# Antibody substitutions against an ArsC family regulator

The target was an ArsC family transcriptional regulator from Methanomicrobiales, possibly a single domain of it.

Target sequence: MKKILFVCTHNAGRSQIAEGYMNARYGNRFQAFSAGSEPVESINPYAVYTMAEIGIDIRDQRPKLIDDFDGIEMDLLITLCDSGTCPLFPWAKETIHQTFPDPSKITGTEEEIQAGVREIRDAITTWIDESFGKA

Starting antibody Fv: VH: QVQLQQSGPELVKPGASVKISCKASGYTFADYSINWVKQRPGQGLEWIGRILEDFGFLNYSEKFKGKATLTADKSSSTAYMHLSSLTSVDSAVYFCARLFTVTKDSDNGAYWGQGTSVTVSS VL: DILLTQSPAILSVSPGERVSLSCRASQSIGKFLHWYQQRTNGSPRPLIKYGKTLMSGIPSRFSGSGSGTDFTLNINSVESEDIADYFCQQGANEPLTFGAGTKLELK

In silico complex, binder last:
């Protein structure tokens, strides 16, 4: 079972979506985790909502500090942070950098925020499927 | 010591296909990505895509989707790039490379093959 | 796609001079910039990783600085063996991209 660590800045949106999707759709091949360099207290509720729209329950996932993974070898690190904010994690064999927009920066009405976060969820899940699903 | 050894030069006609090989030694092949890069004469470098064999990971630059197909054979530690429907703009030197990864250990490099020249002439 | 703009395109120098080569990114790439040397008919040779970390076996006259969008490769005292093309490469986002290069030549 290959271990994948997804990292974004806050570990509230992007990396939680990626962790949940990878485990739900590819859990027979991979064990996914997520962390942040500056984790917040709680998961982004719009990430929870938009993942539920595709049948994936991430309510039990929580923000974690990347340092909690010190000394734990990962087969692959995937950073989703904005450029320049991603920490180096020396315990991974290989690193992939793939930036996605930060869902916490979406503003507007409830409907507008949901739509924007849905677009980010779709971008992340599509990228995972294209990169790992079709080989 | 890490080495990437590529197959030799190709001279082909328009419309043909080529398959370039890249044999890795000196490290565990399946643990690291192999990237492919195009360099036209007197021009810069263009990233084509990468393959990480153990994860079934493939990613291509949009420009090269449909042109390049990346595969690998873990048992021979060899990566391959297939280029289809060649035209004059495909004439270039093609490199395979293992690019920088972050580790605490002494495996601290980016490693490039010697390049494979592909010439498409009528 | 992240555009890397290198300047100057050609730099003519005398041996012993200090030179600075510029690489600018179209958006912040943090420290995810690498420098390569490529001699005629050769493969890229890594010089600097992550903006400023000198690769093993590279002479100490080479150094790198910068982060975000503006990066510099310095050669403190140019030697004849340094005549080559120099490329920057960003690793922050796919597609990975390269600068067009700076050709270093002797006067």

The site spanned target strand residues Glu94 to Gln98, the adjoining loops, and a helix bearing Trp127 and Phe132. Numbering is sequential along each chain. All structures and binding outcomes were computed, not measured. Each design was built on the incumbent, the best so far, and replaced it only when predicted to be better.

## Asparagine in place of heavy Phe57

Phe57, in CDR-H2, lay against target Ile96, Trp127, Ser131 and Phe132. The substitution was computed to be unfavorable. Asparagine hydrogen-bonded to the Ser131 backbone but lost Ile96 and Trp127, suggesting that a small amide covered this hydrophobic patch poorly.

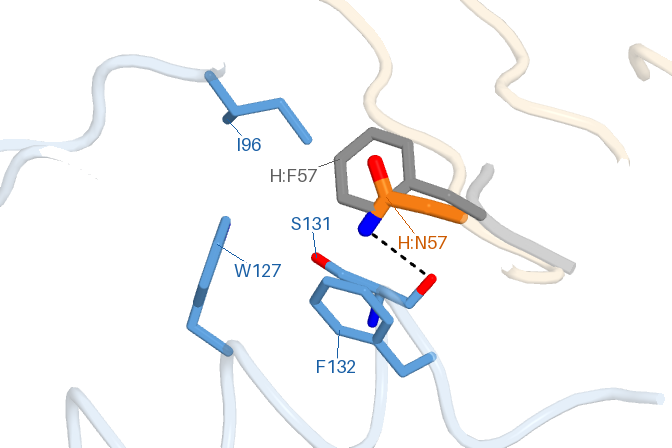
Heavy Phe57 (old side chain, gray) and asparagine (new, orange), with target Ile96, Trp127, Ser131 and Phe132 (blue). Each close-up shows one of several predicted models, with close polar atoms joined by dashes; the discussion ignores those that don't recur across predictions.

## Glutamine in place of light Phe32, leucine in place of light Glu94

Phe32, in CDR-L1, rested on target Cys86 and His97; light Glu94, in CDR-L3, grazed target Ile96 to Gln98 and Trp127. This design was predicted to bind far worse. It could not be docked reliably, leaving the cause unresolved.

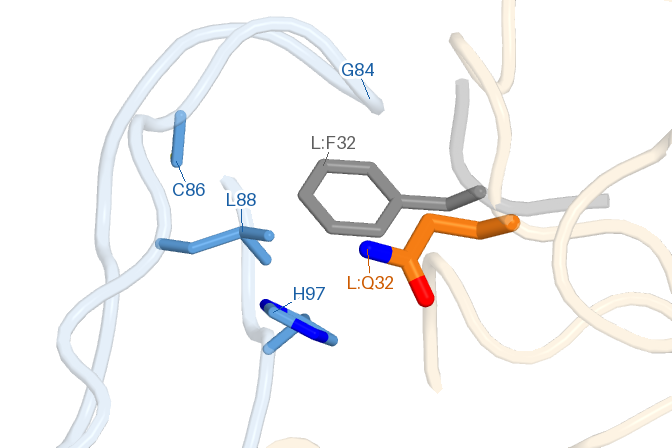
Glutamine replacing light Phe32, with target Gly84, Cys86, Leu88 and His97.

## Proline in place of heavy Ser33, isoleucine in place of heavy Leu58

Ser33, in CDR-H1, hydrogen-bonded to target Glu94 through backbone and side chain, while Leu58 paired backbones with target Ser131. Together the substitutions were predicted to destabilize the complex severely. No trustworthy pose emerged. Proline lacks both serine's hydroxyl and its backbone NH, a plausible cause, though isoleucine may have contributed.

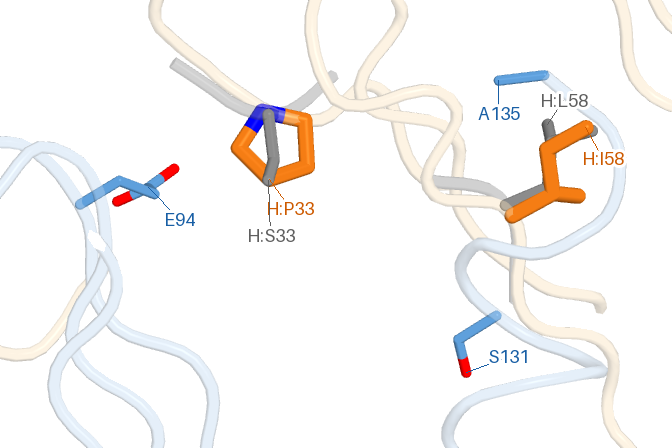
Heavy Pro33 and Ile58 substitutions, with target Glu94, Ser131 and Ala135.

## Aspartate in place of heavy Gly56

Gly56, in CDR-H2, only brushed target Arg29, Ser131, Phe132 and Ala135. Aspartate was computed to be favorable and entered the incumbent. It formed a salt bridge with Arg29. Heavy Arg50 also bridged to target Glu94, and light Glu94 paired backbones with target His97, so the gain may have reflected a wider settling of the interface.

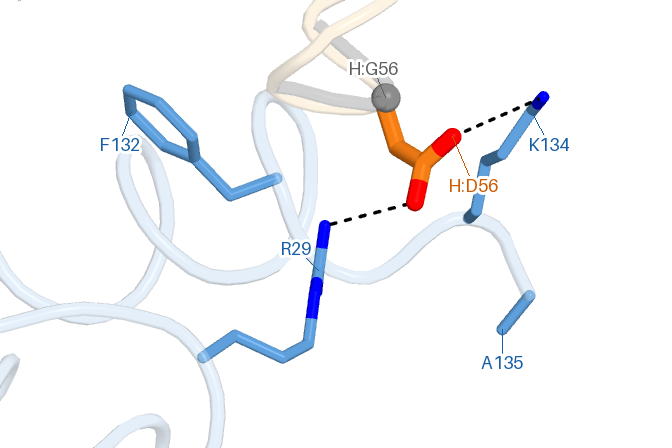
Aspartate replacing heavy Gly56, with target Arg29, Phe132, Lys134 and Ala135.

## Asparagine in place of light Lys31

Lys31, in CDR-L1, leaned on target Leu88. The design was predicted to bind worse. Asparagine merely skimmed target Gly84, probably being too short to reach the leucine. New hydrogen bonds appeared elsewhere, but the heavy Arg50 bridge and the pairing with target His97 disappeared.

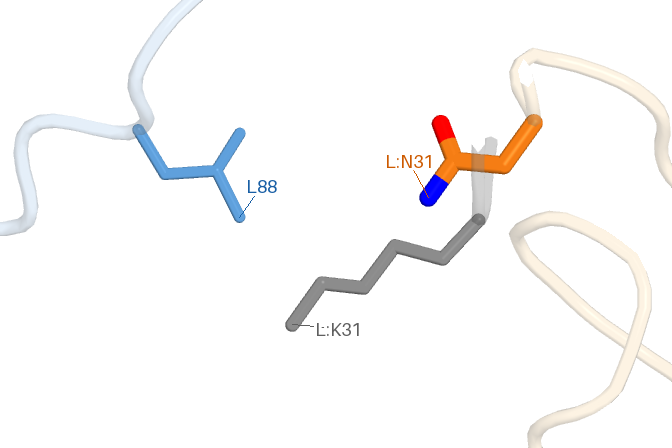
Asparagine replacing light Lys31, with target Leu88.

## Asparagine in place of heavy Lys104

Lys104, in CDR-H3, formed a salt bridge with target Glu73 and contacted Pro90. Asparagine was predicted to destabilize the complex. It retained Pro90 but lost the bridge, likely for want of charge and reach. CDR-L3 also lost bonds to the backbone of target His97 and Thr99.

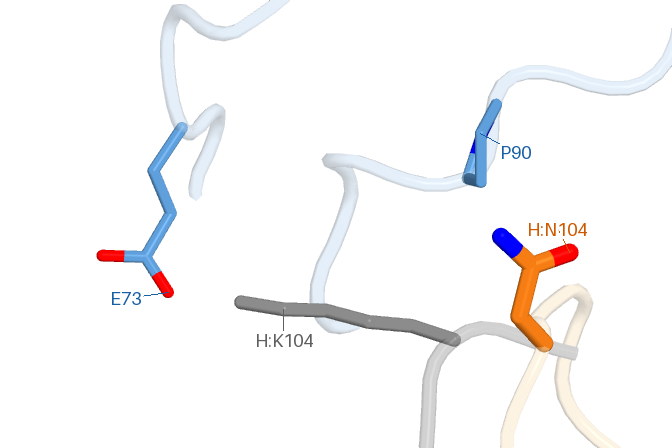
Asparagine replacing heavy Lys104, with target Glu73 and Pro90.

## Glycine in place of heavy Ala30, glutamate in place of heavy Asp31

In CDR-H1, Ala30 had no lasting contact, and Asp31 scarcely reached target Lys93 and Glu94. The pair was predicted to stabilize the complex, and both were kept. Gly30 remained uninvolved, whereas Glu31 packed against Lys93 and formed a salt bridge with it. The longer acid plausibly helped, but neither substitution was tested alone.

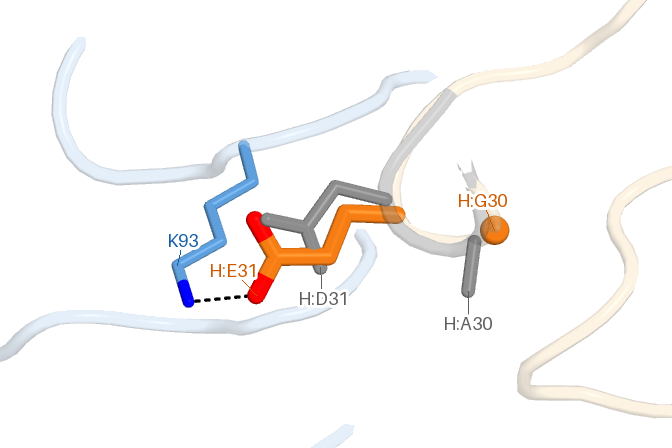
Heavy Gly30 and Glu31 substitutions, with target Lys93.

## Glutamate in place of heavy Val102

Val102, in CDR-H3, sat against target Leu88. Predicted binding was essentially unchanged, so valine stayed. Glutamate kept that contact and hydrogen-bonded to target Thr95 and His97, while heavy Thr103 left target Lys93. The cost of desolvating a carboxylate may have offset the new bonds.

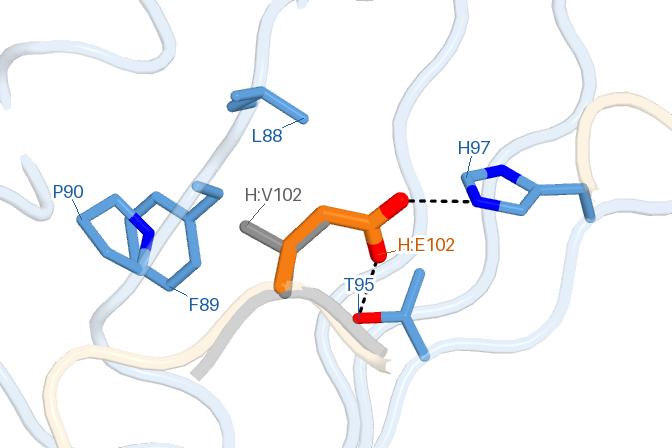
Glutamate replacing heavy Val102, with target Leu88, Phe89, Pro90, Thr95 and His97.

## Arginine in place of heavy Tyr32

Tyr32, in CDR-H1, packed against target Lys93. With arginine the design was predicted to bind better and became the incumbent. Arg32 hydrogen-bonded to the Lys93 backbone and formed a salt bridge with target Glu94. Heavy Glu31 and Arg32 now met adjacent target charges with opposite ones, the likely source of the gain.

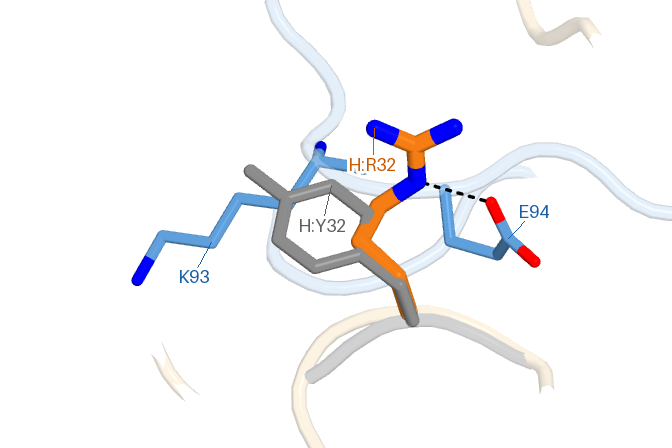
Arginine replacing heavy Tyr32, with target Lys93 and Glu94.

## Tyrosine in place of heavy Phe57

Phe57 still covered target Ile96, Trp127, Ser131 and Phe132. Tyrosine was computed to be about neutral and was not adopted. It preserved those contacts, implying, alongside the asparagine result, that the ring mattered and the hydroxyl added little.

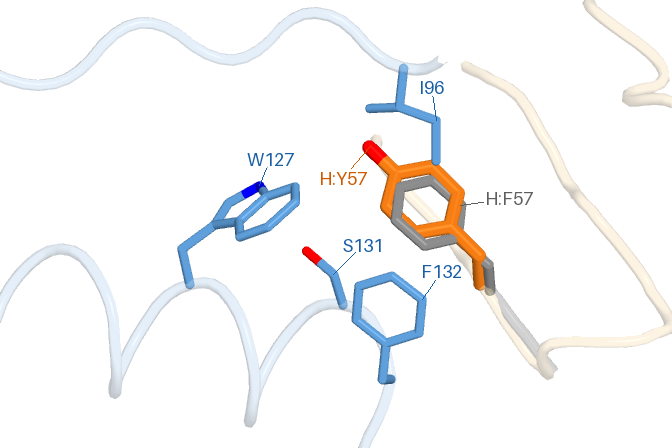
Tyrosine replacing heavy Phe57, with target Ile96, Trp127, Ser131 and Phe132.

## Arginine in place of heavy Lys104

In this incumbent, Lys104 bridged to target Glu73, paired backbones with Pro90, and lay against Pro90 and Trp91. The predicted stability hardly moved, and lysine remained. Arginine reproduced every contact, so either long cation apparently served.

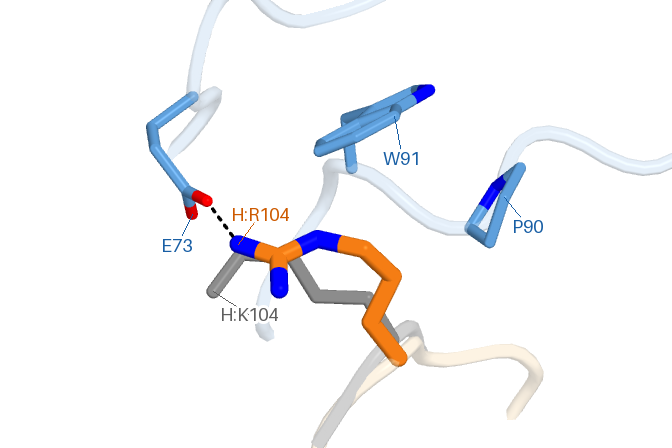
Arginine replacing heavy Lys104, with target Glu73, Pro90 and Trp91.

## Tyrosine in place of heavy Arg50

Arg50, in CDR-H2, by now made only glancing contact with target Glu94, Thr95 and Ile96. Tyrosine was computed to be unfavorable. It grazed just Ile96, while heavy Phe55, Asp56 and Leu58 lost contacts with target Arg29, Ala135 and Ser131, respectively. The harm seemed indirect, perhaps through a shift of the loop.

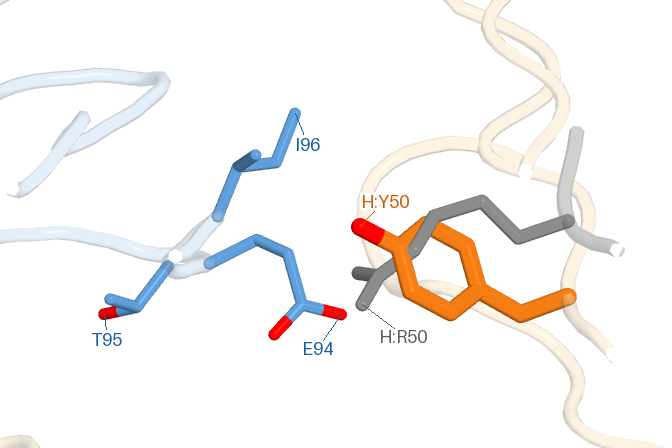
Tyrosine replacing heavy Arg50, with target Glu94, Thr95 and Ile96.

## Leucine in place of light Phe32

Phe32 now contacted target Gly84, Leu88 and His97. The design was predicted to bind about as well and was set aside. Leucine kept only His97, suggesting that a smaller hydrophobic group sufficed here.

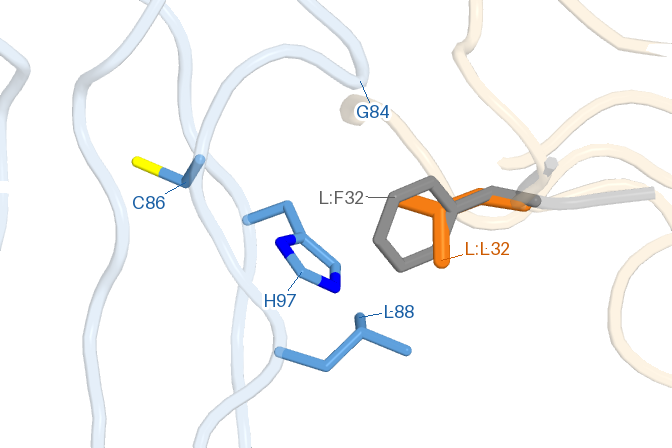
Leucine replacing light Phe32, with target Gly84, Cys86, Leu88 and His97.

## Asparagine in place of heavy Ser33, glycine in place of heavy Phe55

Ser33 held target Glu94. Phe55, in CDR-H2, nestled among target Lys2, Ile4, Phe30, Asp75, Leu76 and Phe132, and bonded through its backbone to Arg29. The combination was computed to be strongly unfavorable. Asn33 kept only the backbone bond, Gly55 barely reached target Ala135, and neighboring contacts rearranged. Emptying the largely hydrophobic pocket was a likely cause, though inseparable from the loss of serine.

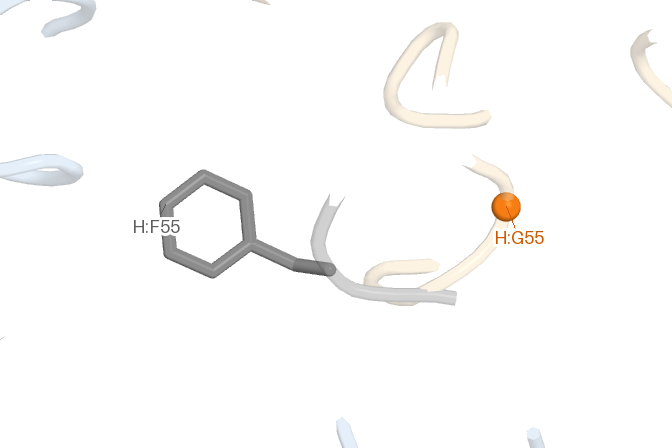
Glycine replacing heavy Phe55, with the old binder overlaid on the new pose and no target residue near enough to draw.

## Phenylalanine in place of heavy Asp56, glycine in place of light Ser28

Asp56 bridged to target Arg29 and contacted Ala135; Ser28, in CDR-L1, brushed target Ser83. No appreciable change in binding was predicted, and the incumbent stood. Phe56 kept only Ala135, and Gly28 remained marginal. The salt bridge therefore looked dispensable, unless the ring or the glycine compensated.

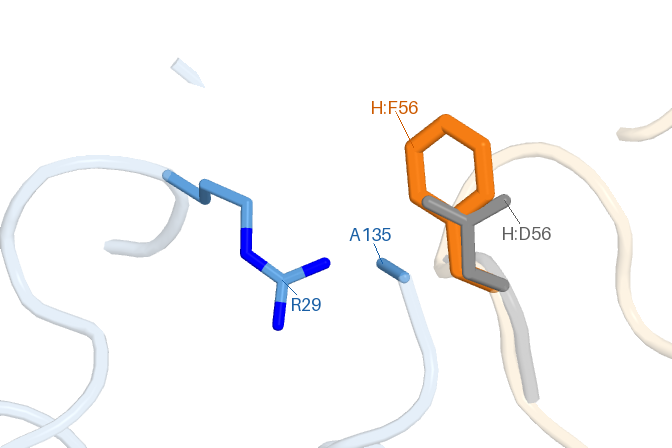
Phenylalanine replacing heavy Asp56, with target Arg29 and Ala135.

## The best design and what the target wants

The best design carried heavy Gly30, Glu31, Arg32 and Asp56. It was predicted to bind far better than the start, with a confidently modelled interface.

Final Fv: VH: QVQLQQSGPELVKPGASVKISCKASGYTFGERSINWVKQRPGQGLEWIGRILEDFDFLNYSEKFKGKATLTADKSSSTAYMHLSSLTSVDSAVYFCARLFTVTKDSDNGAYWGQGTSVTVSS VL: DILLTQSPAILSVSPGERVSLSCRASQSIGKFLHWYQQRTNGSPRPLIKYGKTLMSGIPSRFSGSGSGTDFTLNINSVESEDIADYFCQQGANEPLTFGAGTKLELK

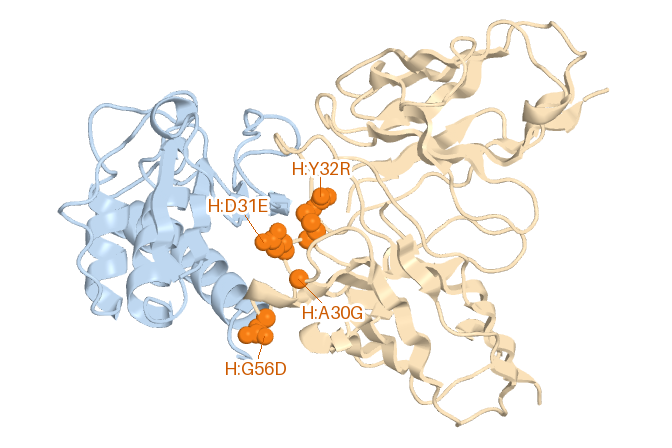
The final complex, with the target pale blue, the binder pale orange and substituted side chains as orange spheres.

The predictions favored an aromatic ring at heavy 57 over target Ile96 and Trp127, and, on less direct evidence, heavy Phe55 in the pocket around target Ile4, Leu76 and Phe132. They also favored matched charges: arginine at heavy 32 for target Glu94, lysine or arginine at heavy 104 for target Glu73, and probably glutamate at heavy 31 for target Lys93. Heavy 56 did better with aspartate than glycine, although charge appeared optional. Heavy 102 accepted valine or glutamate, and light 32 phenylalanine or leucine.

The models argued against shortening heavy Phe57, heavy Lys104 or light Lys31 to asparagine, and against tyrosine at heavy 50. The largest predicted losses came from paired substitutions: heavy Ser33 with Phe55 or Leu58, and light Phe32 with light Glu94. Individual blame remained uncertain, so those positions warranted caution.